Q: What surface of the target does the binder cover?

A: The target is a halobacterial output domain-containing protein, and the binder, a nanobody, covers an acidic surface made mostly of loops. No experiments are involved; structures and binding outcomes alike are computed.

Q: These are the starting sequences, each numbered sequentially.

Target: MSFEKFDDAGSERGRPPGSDPMVSLRKSGSIGINRPALSAYFENDDGAIMYYDADDDQIGIEPVADNEADDAAYSVTKTDSGGTIAPKTFLERYDLVPDVTTQFDPRHDDEEGLVVVDLDDPMGTHGSAEDGGDEDGAE

Binder: EVQLVESGGGVVQPGGSLRLSCVASRIIVSKHRMAWYRQTPGNQRDWLATIYKSGTIIYADSVKGRFTVSRDNAKNTVYLQMNSLRPEDTALYYCRDHKEGYWGQGTLVTVSS

Each trial mutates the reference, the best binder so far. What is Arg33His, in CDR1, likely to do to binding?

A: Likely diminish it. Arg33 forms salt bridges with target Asp57 and Asp120 and a hydrogen bond to the Leu119 backbone. Histidine, shorter and mostly neutral, yields no reliable pose.

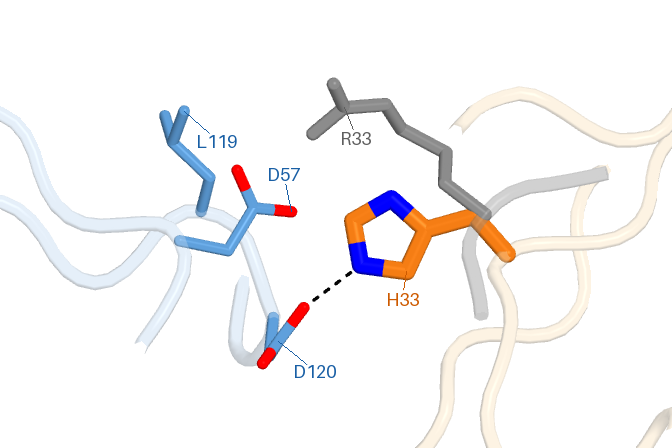
Arg33His near target Asp57, Leu119 and Asp120, with the old side chain gray, the new one orange and target residues blue. In every panel, a dashed line is a polar contact in that particular model; the text follows the consensus of the predictions, so the two can differ.

Q: Is predicted binding preserved, improved or reduced following Ile58Gln/Lys99Arg?

A: Improved, and this becomes the reference. In CDR2, Gln58 keeps isoleucine's contact with target Thr125 and adds a hydrogen bond to Thr102. In CDR3, Arg99 bonds to the target backbone at Ala54 instead of Asp55 and rests against Asp57. Either mutation could be responsible.

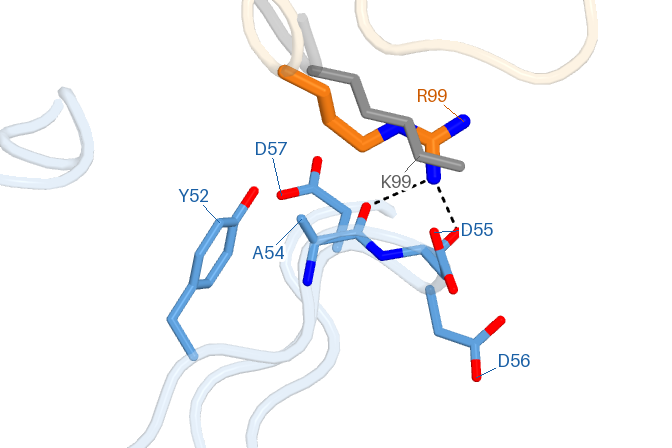
Lys99Arg beside target Ala54, Asp55 and Asp57.

Q: How is Tyr52Gly, in CDR2, expected to fare?

A: Far worse. The tyrosine ring lies against target Asp120 and Pro122. Glycine removes that surface, and no dependable pose emerges.

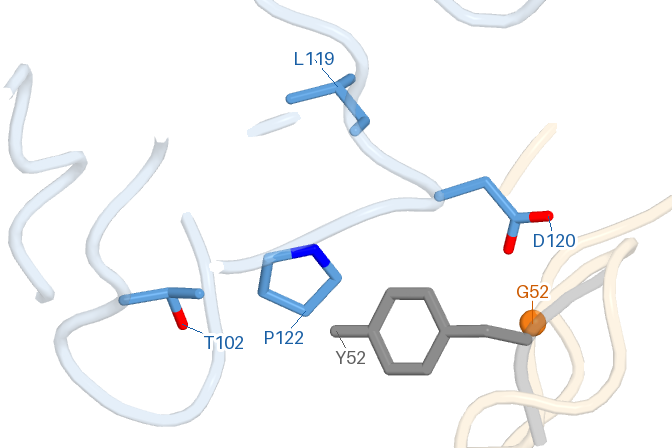
Tyr52Gly near target Asp120 and Pro122.

Q: Estimate whether Arg33Lys/Tyr59Glu improves, impairs or maintains binding.

A: Likely maintains it, so the reference stays. Lys33 loses the salt bridge to target Asp57, while CDR2 position 59 goes from grazing target Ser128 to grazing Gly127. The binder shifts, and new contacts from its Ser54 and Thr56 to target Asp120, Asp121 and Pro122 may compensate.

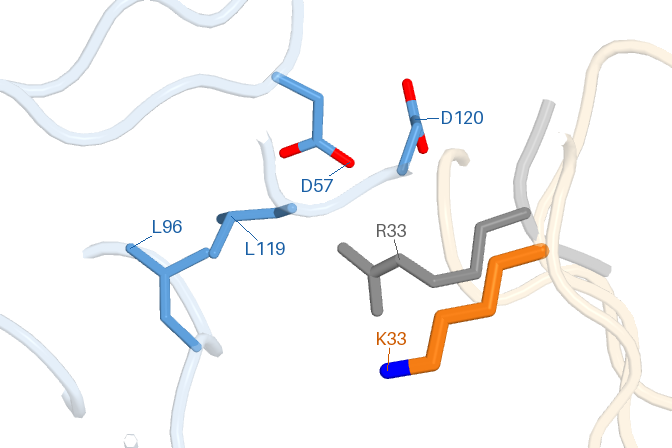
Arg33Lys near target Asp57, Leu119 and Asp120.

Q: What does Arg99Tyr do to predicted affinity?

A: Nothing meaningful, and Arg99 stays. Tyrosine trades arginine's hydrogen bond to target Ala54 and contact with Asp57 for packing against Ala54 and Asp55. Binder Gln58 also loses touch with target Thr125. Position 99 seems not to require a charge.

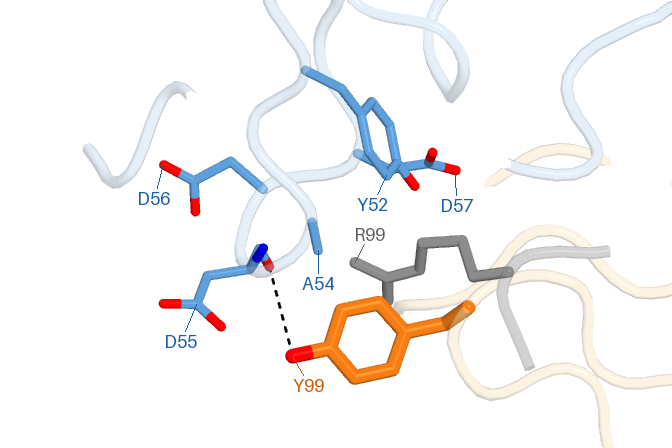
Arg99Tyr beside target Ala54, Asp55 and Asp57.

Q: Is modelled binding stronger or weaker with Ile57Leu, in CDR2?

A: Stronger, making this the reference. Isoleucine packs against target Gly132, whereas leucine spans Asp131 through Gly133, perhaps because branching farther from the backbone suits this stretch. Elsewhere, binder Arg19 gains a salt bridge to target Glu139, Arg33 bonds to the Leu119 backbone, and Ser54 meets Asp121.

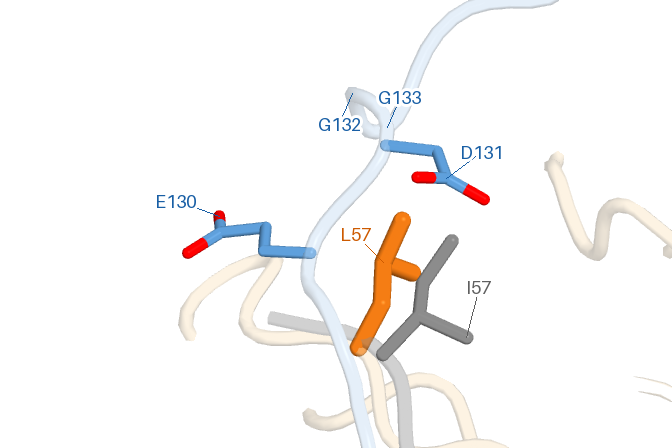
Ile57Leu beside target Asp131, Gly132 and Gly133.

Q: What is Tyr52Thr likely to do to binding?

A: Likely diminish it greatly. Tyrosine's packing against target Asp120 and Pro122 gives way to an uncertain pose. Threonine offers a hydroxyl too, so the large ring is probably what matters.

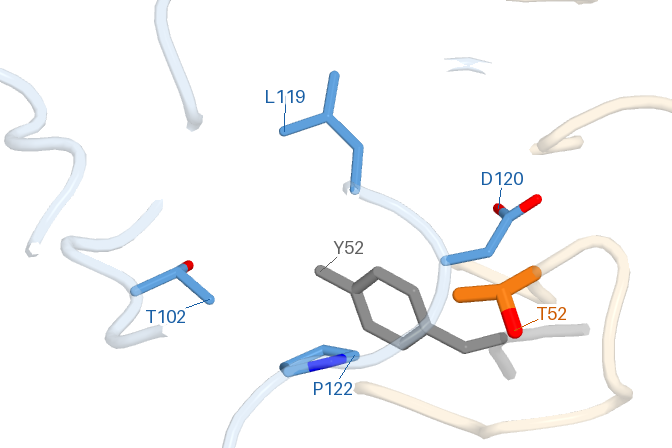
Tyr52Thr near target Asp120 and Pro122.

Q: Does Leu57Gln preserve, improve or reduce predicted binding?

A: It reduces it. Leucine's packing along target Asp131 through Gly133 disappears, and polar glutamine finds no lasting partner. The binder moves, losing its Arg19 salt bridge and the Ser54 contact with target Asp121. A nonpolar side chain appears to fit better.

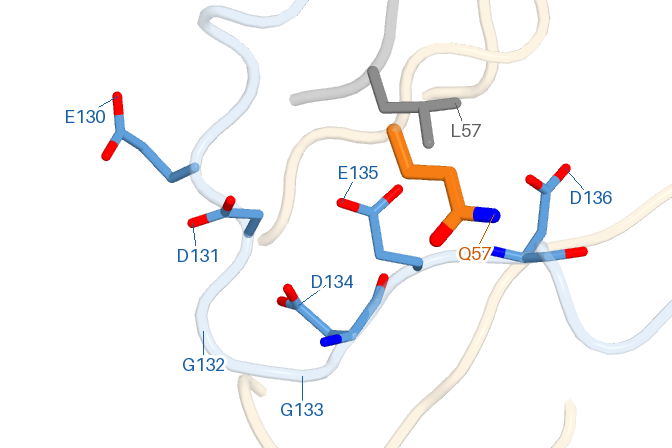
Leu57Gln along target Glu130 through Asp136.

Q: How should Lys53Arg, in CDR2, fare against the reference?

A: Worse, by prediction. Arginine keeps lysine's contact with target Asp120 and adds a salt bridge to Asp118. However, binder Ser54 loses target Asp121, and Leu57 loses Gly133. The extra charge pair may come at the expense of the loop's fit.

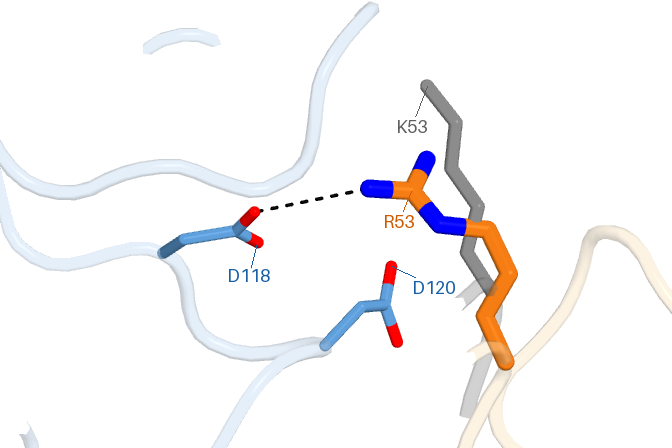
Lys53Arg near target Asp118 and Asp120.

Q: Would Thr56Val, also in CDR2, improve, impair or maintain binding?

A: Likely improve it greatly, and it is carried forward. Threonine touches target Pro122, while valine packs against Pro122, Gly124 and His126. Swapping a hydroxyl for a methyl keeps the shape and plausibly makes burial easier. Binder Ser54 gains a hydrogen bond to target Asp121, though the Arg19 salt bridge goes.

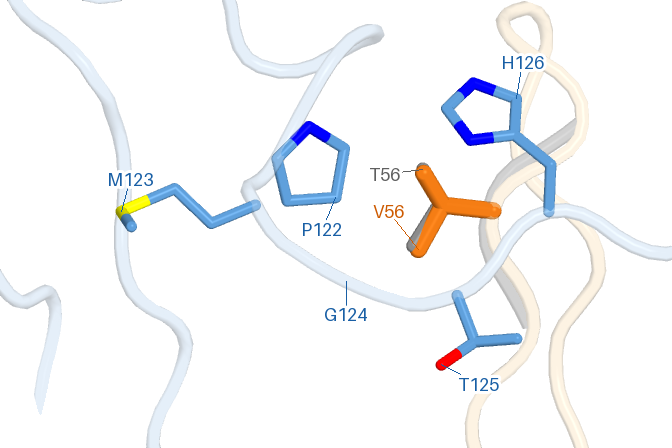
Thr56Val beside target Pro122, Gly124 and His126, with the old binder laid onto the new pose.

Q: What does Arg33Ser do to computed affinity?

A: Lowers it. Serine hydrogen bonds to target Asp120, but that apparently cannot replace arginine's salt bridge to Asp57.

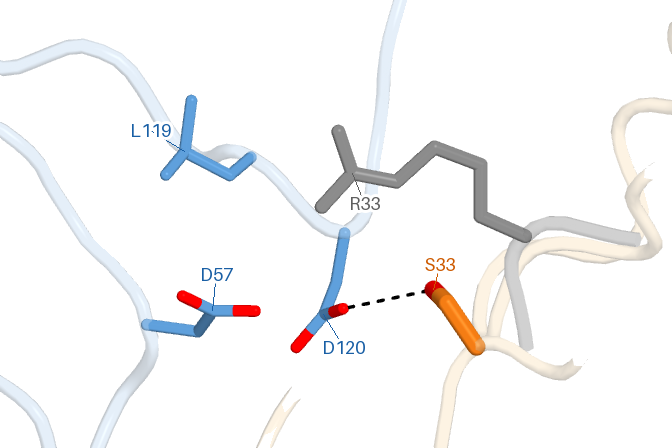
Arg33Ser near target Asp57, Leu119 and Asp120.

Q: Is Arg33Tyr predicted to bind more strongly or more weakly?

A: Much more weakly. The salt bridge to target Asp57 goes, the pose changes, and tyrosine only brushes Asp57, Leu119 and Asp120. Bulk seems no substitute for a flexible, positive side chain among these aspartates.

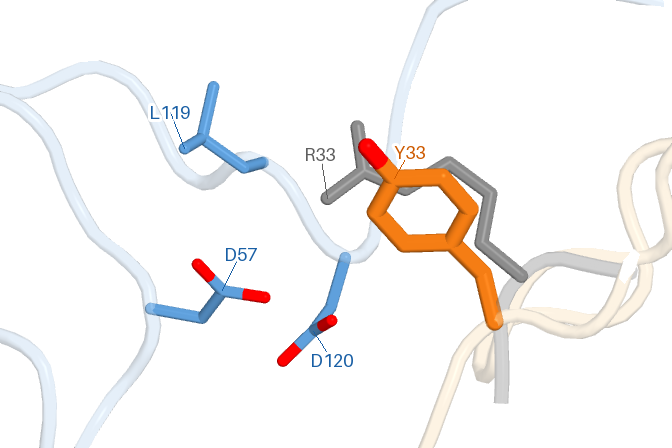
Arg33Tyr near target Asp57, Leu119 and Asp120.

Q: What is Ser54Ala/Arg99His likely to do to binding?

A: Likely diminish it. In CDR2, Ser54 hydrogen bonds to target Asp121 and the Asp120 backbone. Alanine loses those bonds, though it still touches Asp121 and its backbone bonds to His126. His99 keeps arginine's bond to target Ala54 but drops the one to Asp55. Binder Tyr59 and Thr68 gain contacts with target Asp131, apparently too little to compensate. Neither mutation can be singled out.

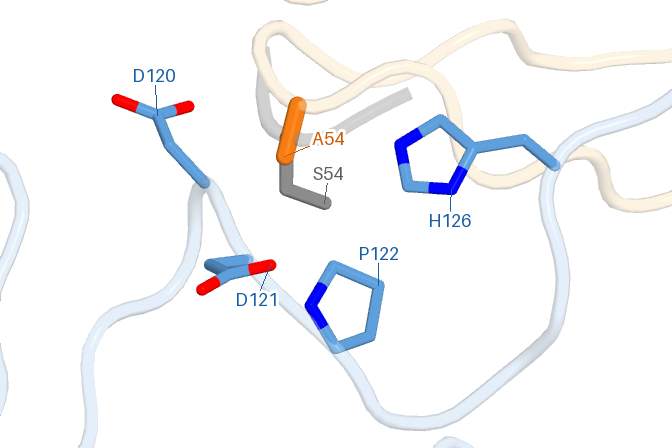
Ser54Ala near target Asp120, Asp121 and His126.

Q: Is modelled binding preserved, improved or reduced following Leu57Pro/Gln58Phe?

A: Sharply reduced, with no trustworthy pose. In the current reference, Leu57 pairs its backbone with target Thr125 and touches Gly127, while Gln58 bonds to Thr102. Proline lacks a backbone NH and phenylalanine lacks a polar tip, so either could disrupt this arrangement.

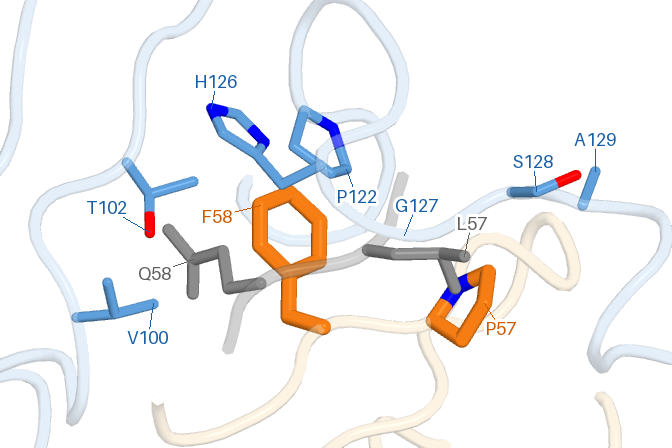
Leu57Pro/Gln58Phe near target Thr102, His126 and Gly127.

Q: How is Lys53Asn/Ser54Glu expected to fare?

A: Far worse. Asn53 keeps the contact with target Asp120 and adds a hydrogen bond to it, and binder His98 gains one to target Asp99. But Glu54 gives up serine's bonds to Asp120 and Asp121, making only a backbone bond to His126. Repulsion from those aspartates is a plausible cause, though the two mutations are not separated.

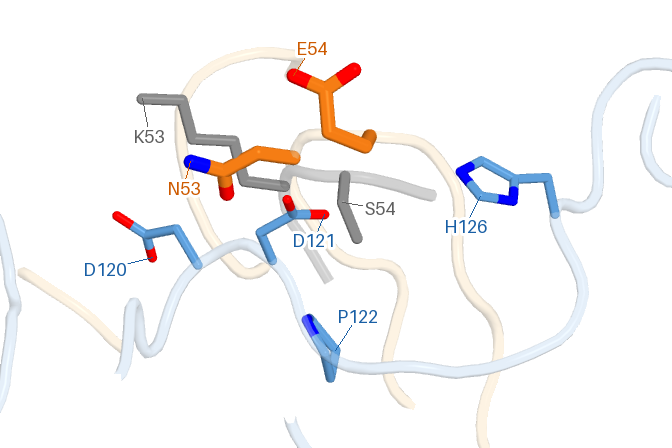
Lys53Asn/Ser54Glu near target Asp120, Asp121 and His126.

Q: Estimate whether Lys53Ser/His98Leu improves, impairs or maintains binding.

A: Likely improves it, and both mutations are kept. Ser53 packs against target Asp120 as lysine does. In CDR3, His98 only skims target Asp95, and leucine has no stable contact. The pose shifts and binder Arg33 gains packing against target Leu119, but the contacts do not clearly explain the gain or credit either mutation.

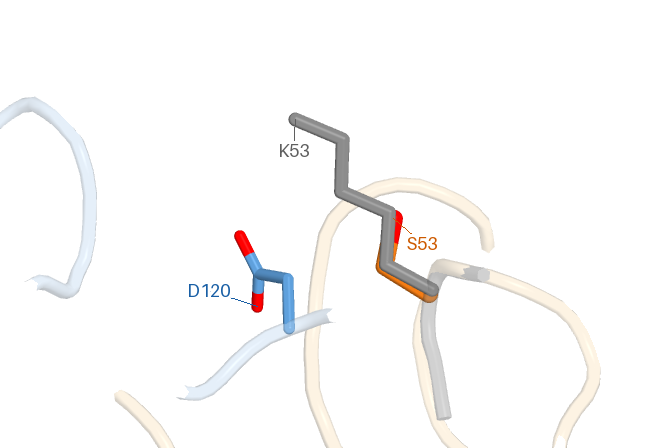
Lys53Ser beside target Asp120.

Q: Which design is best overall?

A: The one carrying Lys53Ser/Thr56Val/Leu57 in place of Ile57, together with Ile58Gln/His98Leu/Lys99Arg. Its predicted binding is far better than the starting design's, and its interface is modelled with confidence.

Final binder: EVQLVESGGGVVQPGGSLRLSCVASRIIVSKHRMAWYRQTPGNQRDWLATIYSSGVLQYADSVKGRFTVSRDNAKNTVYLQMNSLRPEDTALYYCRDLREGYWGQGTLVTVSS

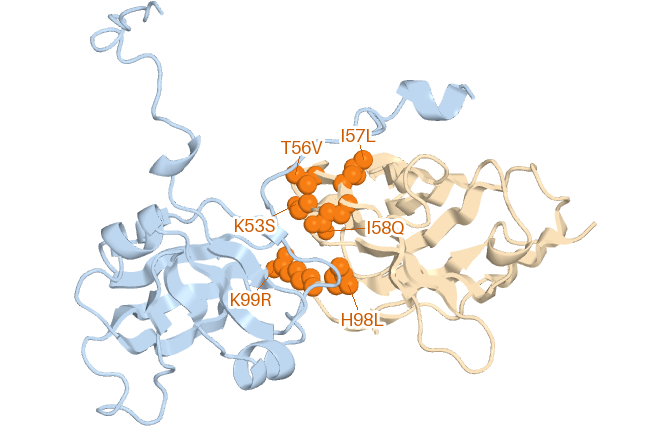
The whole final complex, with the target pale blue, the binder pale orange and side chains that differ from the start as orange spheres.

Q: What does this target want from a binder?

A: The predictions favor a CDR2 fitted closely to the target loop from Asp120 to Gly127. That means an aromatic ring at binder position 52, a small hydrogen-bonding serine at 54, nonpolar valine at 56, and leucine at 57 with its backbone free to pair. Ser53 and Gln58 also suit, though the evidence comes only from paired mutations.

Around that loop, the favored design sets Arg33 against target Asp57, Arg96 against Asp95, and Arg99, which tyrosine can replace, along the Ala54 and Asp55 backbone. Framework Tyr37 and Trp47 cover target Asp99 and Val100, and Arg71 pairs with Glu130, although no trial varies these three or Arg96.

The predictions disfavor shrinking Tyr52, putting histidine, serine or tyrosine at 33, glutamine at 57, and probably proline at 57 or an acid at 54. Even on this acidic surface, an extra salt bridge, as with Arg53, need not help if the surrounding fit suffers.